# Mutating a nanobody against Shewanella DsrF

The target was the intracellular sulfur oxidation protein DsrF from *Shewanella*.

Target sequence: MKKICVIFRKSPIGNTSSREGLDFAMLSASFEQEVSIIFTDEAVLHLLPEQQPELVGSKDYLSTFKALSLYDIDTVLVCQNSAVQFGITSKDFNFEAELASEKHIQTLIQQSNEVVVY

Starting nanobody, numbered sequentially rather than by an antibody scheme: QVQLVESGGGLVQPGGSLRLSCAASGFDLEDYFMNWVRQPPGKGLEWVSAISPYSSFTYYADSVEGRFTIIRDNDKKMVYLQMTSLKTEDTAVYYCARVPNGRKSLLRGEVIPEGQGTQVTVSS

The predicted pose of the binder on its target:
């Protein structure tokens, strides 16, 4: 089994590449790969409850992250530095995720067989 | 209550085309890989095609690749199978099915049709 790390860097608003990242993560897990997800930079906004779901149909997309456990994706990390920059704490999280230090993230990446960025 | 209703089947000549529809209700379609499976006369279920939740990836059994196209519309809660260049061996009852993890679960018995299916008959 490969260890695959999927990193989201972009805001959930106004881009389609994040949807491809979610499909890829779910696909990889469906073929019994060990998938970890990292939210960093503007992508930490994925963790907030939807404020304007009607703008881009983002309600369905963001709510799909609540289904990650259906795919046995249990490692979901949020860059602590990025979360601080956006004023986000774990109490704000709309789905299961864990704040992670830069060292934790670097270790996870170094242990991964493949790293893809969206 | 989860419901999958297949339609669009019929009698067609070899080389013909059909478009099957699957109307989904009672669950969030976008959470799931969606599949078409079929049951030829006197045989077990045979996997046909799959599509990822946001359509980034599509898969086909070797026997139908290049002839069939799977499509989904999450807003309308619909899944389609566009079939072309139909052959007599495509004769079957066709079912749509959801699989949470997209595994090859038909081989593991994890894919269970939930609707009545739609009959496709390809004959001269």
């Amino acid at each position: 089994m490969k260890k695959i790390c999927v990193i989201f860097r972009k805001s959930p608003i106004g881009n389609t590449s994040s949807r491809e990242g979610l499909d890829f993560a779910m696909l990889s897990a469906s073929f019994e790969q060990e998938v970890s997800i990292i939210f960093t930079d503007e992508a930490v906004l994925h963790l907030l409850p939807e404020q304007q779901p009607e703008l881009v149909g983002s309600k369905d997309y963001l709510s799909t992250f609540k289904a990650l456990s259906l795919y046995d994706i249990d490692t979901v990390l949020v860059c602590q530095n990025s979360a601080v920059q956006f004023g986000i704490t774990s109490k704000d999280f709309n789905f299961e995720a864990e704040l992670a230090s830069e060292k934790h993230i670097q270790t996870l990446i170094q242990q991964s067989n493949e790293v893809v960025v969206y | 209550q989860v419901q999958l209703v297949e339609s669009g089947g019929g009698l067609v000549q070899p080389g013909g085309s059909l478009r099957l529809s699957c109307a989904a209700s009672g669950f969030d379609l976008e959470d799931y890989f969606m599949n078409w499976v079929r049951q030829p006369p006197g045989k077990g279920l045979e996997w046909v095609s799959a599509i990822s939740p946001y359509s980034s990836f599509t898969y086909y059994a070797d026997s139908v690749e290049g002839r069939f196209t799977i499509i989904r519309d999450n807003d309308k809660k619909m899944v389609y199978l566009q079939m072309t260049s139909l052959k007599t061996e495509d004769t079957a009852v066709y079912y749509c099915a959801r699989v949470p993890n997209g595994r090859k679960s038909l081989l593991r018995g994890e894919v269970i049709p939930e609707g009545q299916g739609t009959q496709v008959t390809v004959s001269s």

Every binding outcome here was computed from a predicted structure, and neither structures nor outcomes were measured.

## Round 1: Y59R

The Y59R variant showed a loss in predicted affinity. The nanobody's Tyr59 had rested against Leu27, on a target helix, but with arginine there the complex could not be modelled reliably. A charged side chain was probably a poor substitute for an aromatic ring beside that greasy leucine. The starting design stayed in place.

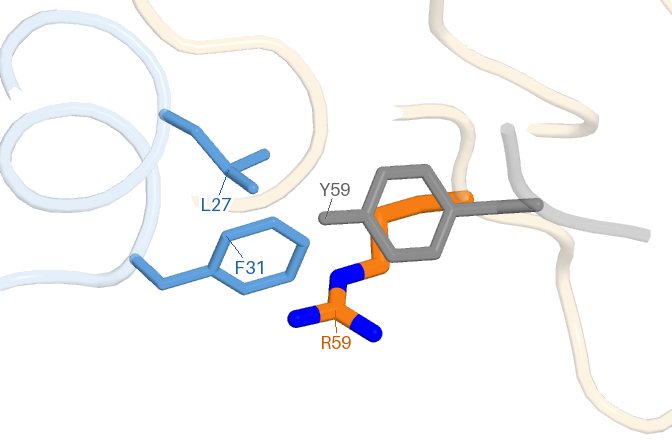
Y59R beside target Leu27 and Phe31, with the old side chain in gray, the new one in orange and target residues in blue. Each close-up shows one of several predicted models, with close polar atoms joined by dashes; a bond that most other predictions lack is treated as absent in the text.

## Round 2: N101G

N101G yielded a binder predicted to grip the target more firmly than the starting design. Binder position 101 only grazed target Leu70, whether as asparagine or glycine. The new contacts appeared elsewhere: binder Pro53 settled against target Met26, and binder Lys104 against target Glu32. The mutation may have let the loops sit a little differently, though nothing at position 101 itself explained the gain. N101G was carried forward.

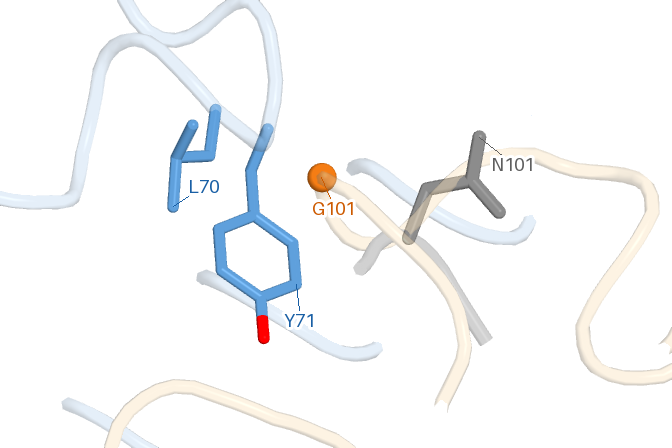
N101G near target Leu70 and Tyr71, with the old binder laid onto the new pose.

## Round 3: S55T

The effect of S55T on predicted binding was strongly negative. Binder Ser55 had made a backbone hydrogen bond to Asp23, on a target helix, and the threonine variant had no dependable placement on the target. Threonine adds only a methyl group, but branching so near the main chain may have disturbed the loop shape that this bond needed. Ser55 stayed.

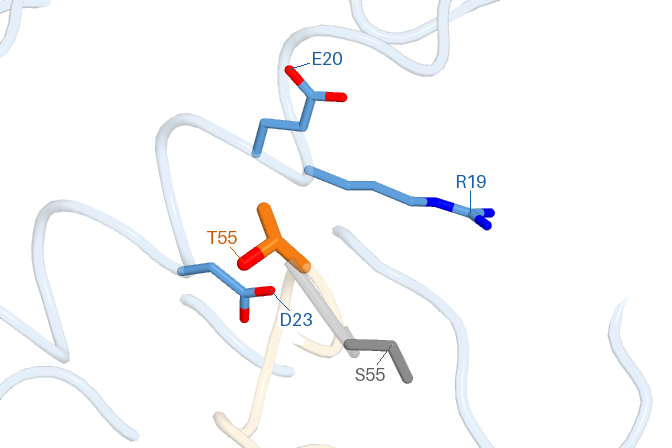
S55T near target Arg19, Glu20 and Asp23, with the variant laid onto the earlier design's pose.

## Round 4: G102K

Computed against the best design so far, G102K came out negative for binding. Binder Gly102 had only brushed target Ser30 and Leu70, whereas lysine lay against Leu70 and formed a salt bridge with target Asp72. However, the contact between binder Pro53 and target Met26 disappeared. That loss, or the loss of glycine's flexibility, may have outweighed the attractive new charge pair. The mutation was dropped.

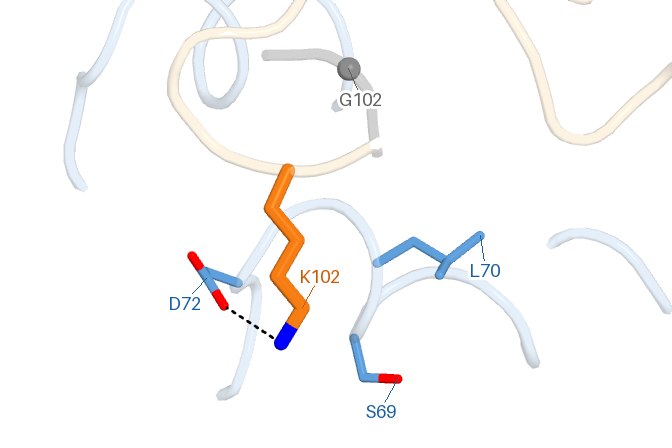
G102K near target Ser69, Leu70 and Asp72, with the old binder superimposed on the new pose.

## Round 5: D31W and Y54K

Together, D31W and Y54K brought a large loss in predicted affinity. Binder Asp31 had touched target Ala67 and made a backbone hydrogen bond to target Tyr71. Binder Tyr54 had nestled among the target's Arg19, Leu22, Asp23, Tyr61 and Thr64, with a hydrogen bond to Thr64 and a backbone one to Asp23.

The double mutant gave no trustworthy model of the complex. A slender, charged lysine would struggle to replace that ring, especially beside target Arg19, but this round could not separate its effect from the tryptophan's. Neither mutation was kept.

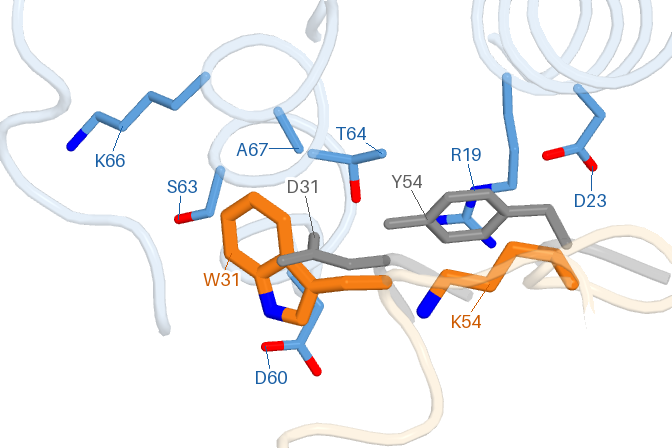
D31W and Y54K with target Arg19, Asp23, Asp60, Ser63, Thr64, Lys66 and Ala67.

## Round 6: F57E

F57E produced a binder expected to hold the target far less firmly than the best design so far. Binder Phe57 had covered a helical patch formed by target Asp23, Phe24 and Leu27, and with glutamate the prediction no longer settled on a clear arrangement. The swap likely hurt twice, removing a hydrophobic partner for Phe24 and Leu27 while bringing a negative charge close to Asp23. Phe57 was retained.

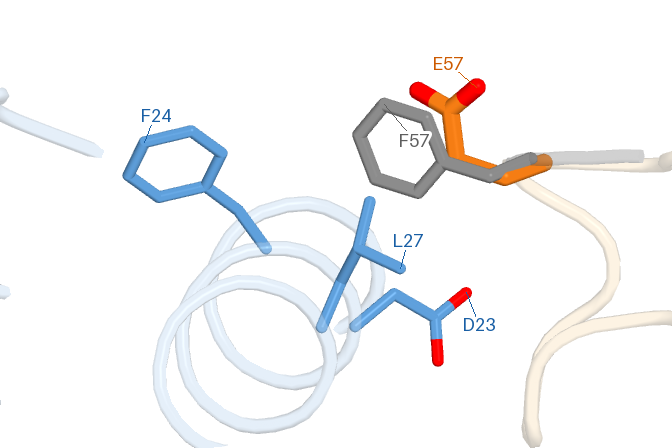
F57E beside target Asp23, Phe24 and Leu27.

## Round 7: Y54V

Y54V had a strongly negative effect on modelled binding. Without binder Tyr54 reaching from target Arg19 across to Thr64, the nanobody could not be positioned with confidence. Valine is hydrophobic, but it is short and has no hydroxyl to offer Thr64. As with lysine in round 5, the missing aromatic ring was a plausible cause, and here no second mutation clouded the result. The tyrosine stayed.

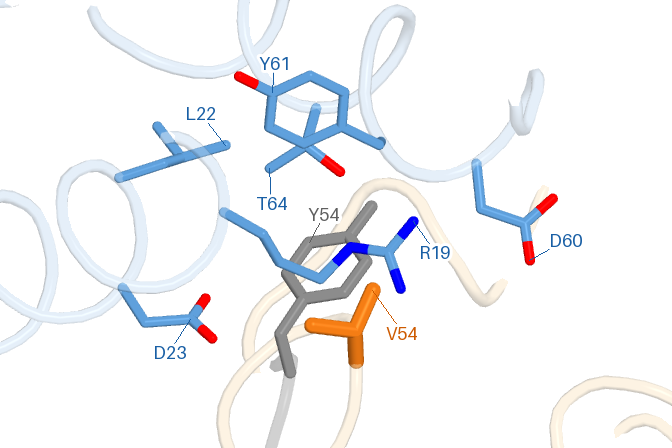
Y54V among target Arg19, Leu22, Asp23, Asp60, Tyr61 and Thor64.

## Round 8: S55M

Set against the best design so far, S55M was computed to be far worse for binding. The serine's backbone hydrogen bond to target Asp23 gave way to a model too uncertain to read contacts from. Both branched threonine and flexible methionine had now fared badly at binder position 55, suggesting that this turn had little tolerance for anything larger than serine. S55M was set aside.

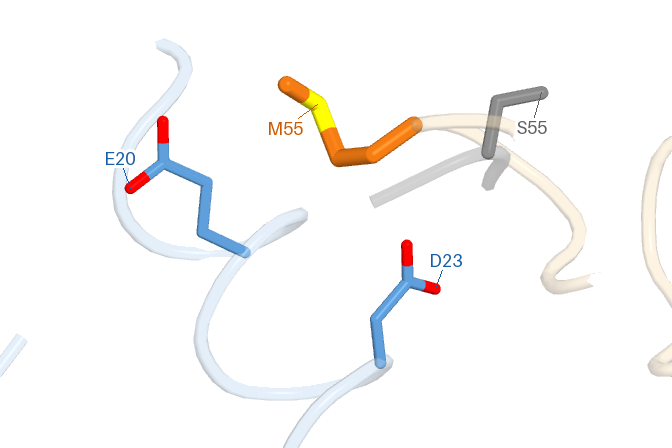
S55M next to target Glu20 and Asp23.

## Round 9: P53W

The P53W variant suffered a steep drop in predicted affinity. Binder Pro53 had sat against target Met26, while the tryptophan version found no convincing way to dock. Proline is compact and restricts the backbone, so a bulky replacement may have both crowded the target helix and loosened the loop carrying binder Tyr54 and Ser55. Pro53 remained.

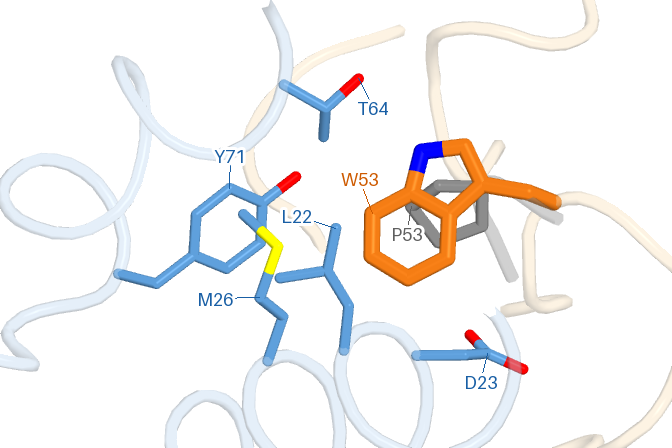
P53W with target Leu22, Asp23, Met26, Thr64 and Tyr71.

## Round 10: D31F

D31F gave a binder with a firmer predicted grip than the best design so far. Like the aspartate, the binder's new Phe31 touched target Ala67 and made a backbone hydrogen bond to target Tyr71, but it also reached target Thr64 and Leu70. This largely nonpolar helical face probably suited a hydrophobic ring better than a carboxylate, which is costly to pull out of water. Although binder Tyr54 stopped packing against target Asp23, D31F joined N101G in the design.

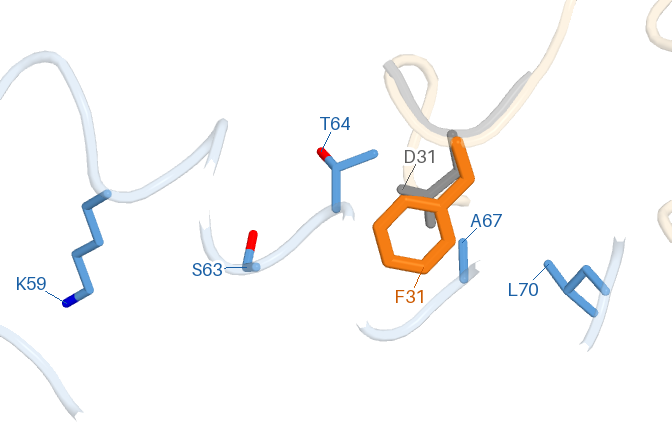
D31F near target Lys59, Ser63, Thr64, Ala67 and Leu70.

## Round 11: F33T

The effect of F33T on predicted binding was positive. Binder Phe33 had pressed against target Met26, Leu27 and Tyr71. The smaller threonine instead touched and hydrogen-bonded to target Ser30, and made a backbone hydrogen bond to Tyr71.

Other contacts shifted too. Binder Trp47 and Ala50 met the target's own Phe31, a loop residue, and binder Ser52 reached target Leu27, while binder Tyr54 lost touch with target Leu22. Removing the ring may have let this face of the nanobody settle closer, with threonine supplying a polar partner for Ser30. F33T was carried forward.

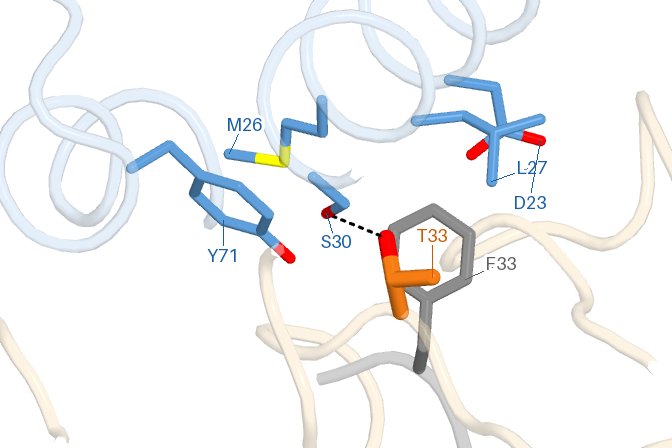
F33T with target Asp23, Met26, Leu27, Ser30 and Tyr71.

## Round 12: R103L

In the computed comparison with the best design so far, R103L left binding about level. Binder Arg103 had only skimmed target Glu32, and leucine made no consistent contact with the target. Neither side chain seemed to contribute much in this setting, so exchanging a charge for a hydrophobic group mattered little. The design kept Arg103.

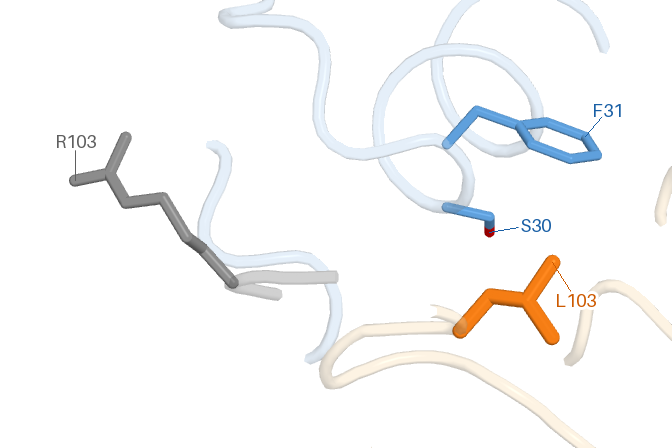
R103L near target Ser30 and Phe31, with the old binder laid onto the new pose.

## Round 13: G101Y

The G101Y variant was roughly at parity in predicted affinity. Binder Gly101 by now lightly touched target Ser30, while tyrosine found no lasting partner, and binder Ser52 lost its contact with target Leu27. Tolerance of such a large residue suggested that small size alone did not explain glycine's advantage over asparagine in round 2. Gly101 stayed.

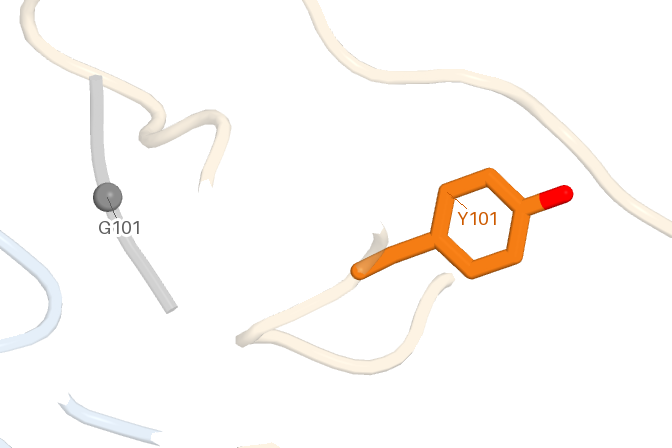
G101Y with the old binder laid onto the new pose and no target residue close enough to draw.

## Round 14: Y32L

Y32L yielded a binder modelled to grip less firmly than the best design so far. Binder Tyr32 had leaned on the target's helical Leu70, whereas leucine made only glancing contact with the neighboring Tyr71. Hydrophobic character apparently was not enough without the ring's reach and flat surface. The mutation was not kept.

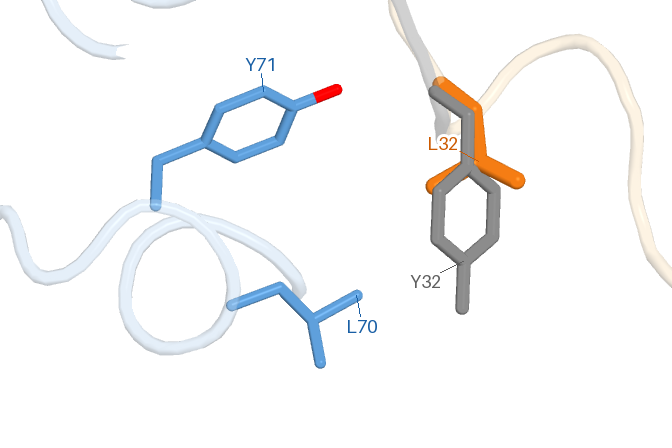
Y32L beside target Leu70 and Tyr71.

## Round 15: R108L

R108L affected predicted binding negatively. Neither arginine nor leucine at binder position 108 touched the target consistently in this comparison, so the contacts did not explain the loss. Arg108 had formed a salt bridge with target Glu32 in the starting design, which hinted that its charge might still help from a distance. The arginine was retained.

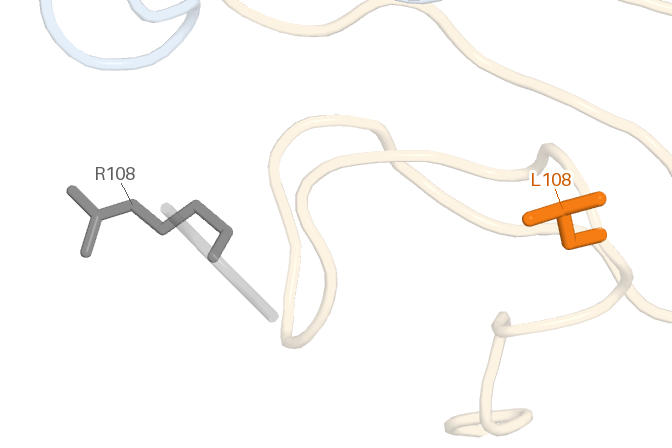
R108L with the old binder superimposed on the new pose and no target residue near enough to show.

## Round 16: P53Y

Computed against the best design so far, P53Y was strongly unfavorable for binding. Binder Pro53 had been tucked against target Asp23 and Met26. With tyrosine, the nanobody adopted a different pose, in which the new ring met target Thr75, Leu77 and His104, with a hydrogen bond to Thr75 and a backbone one to target Glu98. Those contacts lay away from the original site, where tyrosine, like tryptophan, probably did not fit. P53Y was discarded.

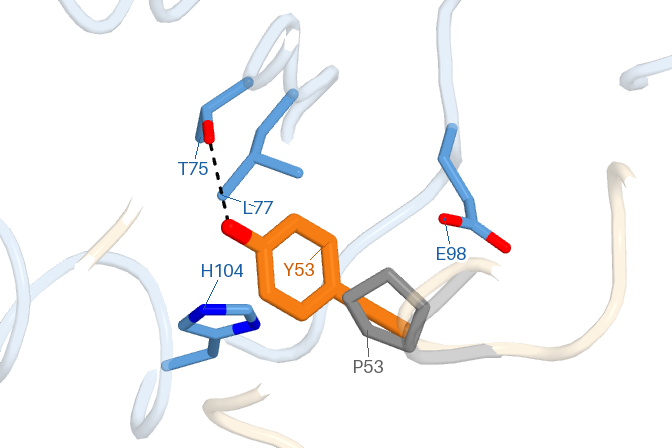
P53Y with target Thr75, Leu77, Glu98 and His104, and the old binder laid onto the new pose.

## Round 17: P53L

P53L led to a large loss of predicted affinity. Leucine kept the contact with target Met26 and made a backbone hydrogen bond to target Asp23, but no longer packed against it. Elsewhere, binder Phe31 came off target Ala67, binder Thr33 lost its hydrogen bond to target Ser30, and binder Tyr54 stopped packing against target Thr64. Binder Glu30 also moved against target Asp60, pairing like charges. Even a moderately larger residue, lacking proline's rigidity, seemed to unsettle its surroundings, and Pro53 stayed.

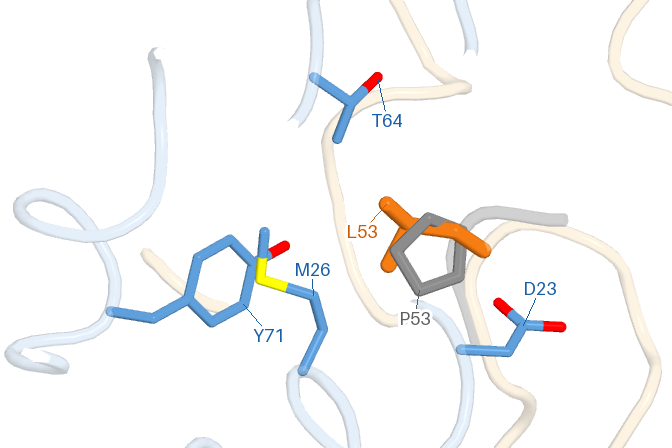
P53L near target Asp23, Met26, Thr64 and Tyr71.

## Round 18: F31L and Y59M

F31L and Y59M together made a binder predicted to hold the target more firmly than the best design so far. Binder Leu31 kept the phenylalanine's contacts with target Thr64 and Ala67 and its backbone hydrogen bond to target Tyr71. Binder Met59, like the tyrosine, lay against target Leu27 and Phe31, while binder Ser52 lost contact with Leu27.

The nonaromatic side chains may have fitted more comfortably, but their unchanged partners did not explain the gain, and neither mutation could be credited alone. Both were kept.

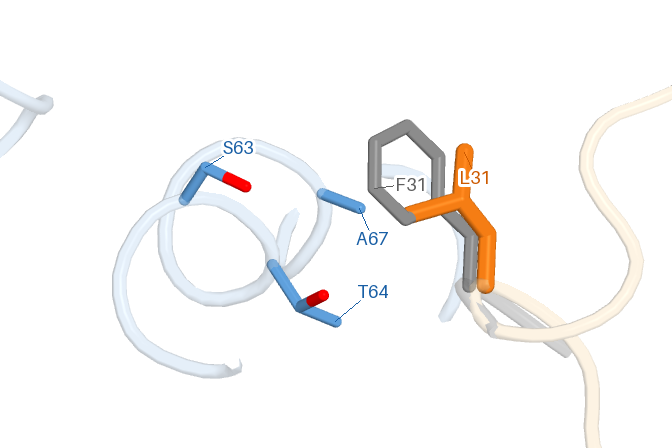
F31L beside target Ser63, Thr64 and Ala67.

## The resulting design: D31L, F33T, Y59M and N101G

The round 18 variant was the best of the series, with far better predicted binding than the starting nanobody.

Its sequence: QVQLVESGGGLVQPGGSLRLSCAASGFDLELYTMNWVRQPPGKGLEWVSAISPYSSFTMYADSVEGRFTIIRDNDKKMVYLQMTSLKTEDTAVYYCARVPGGRKSLLRGEVIPEGQGTQVTVSS

Its interface was modelled with confidence. The binder loop from Ser52 to Phe57 gathered around target Asp23, with hydrogen bonds from Ser52 and Ser56 and backbone hydrogen bonds involving Tyr54, Ser55 and Ser56. Further along the binder, Val99 touched target Ser30, Arg103 made a backbone hydrogen bond to target Asp72, and Arg108 formed a salt bridge with target Glu32.

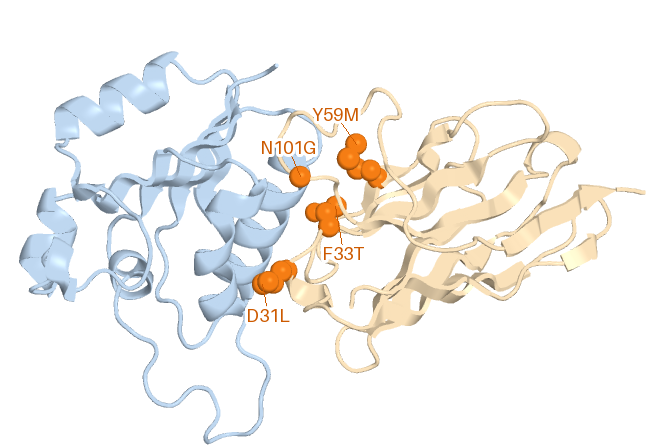
The whole final complex, with the target in pale blue, the binder in pale orange and side chains that differ from the start as orange spheres.

## What DsrF wants from a binder

Above all, the predictions favored an intact binder loop around target Asp23: compact proline at 53, a tyrosine reaching target Thr64 at 54, small serine at 55, and hydrophobic phenylalanine at 57 over target Phe24 and Leu27.

Around that core, they favored a hydrophobic residue at binder position 31 facing target Thr64 and Ala67, tyrosine at 32 against target Leu70, and small, polar threonine at 33 beside target Ser30. Binder position 59 suited an uncharged side chain able to cover target Leu27 and Phe31. Glycine or tyrosine served at binder position 101 and arginine or leucine at 103, while Gly102 and Arg108 were better left alone.

The changes to avoid, by these predictions, were extra bulk at binder positions 53 and 55, loss of the ring at 32 or 54, and the charged replacements tried at 57, 59 and 102, even when one offered a new salt bridge.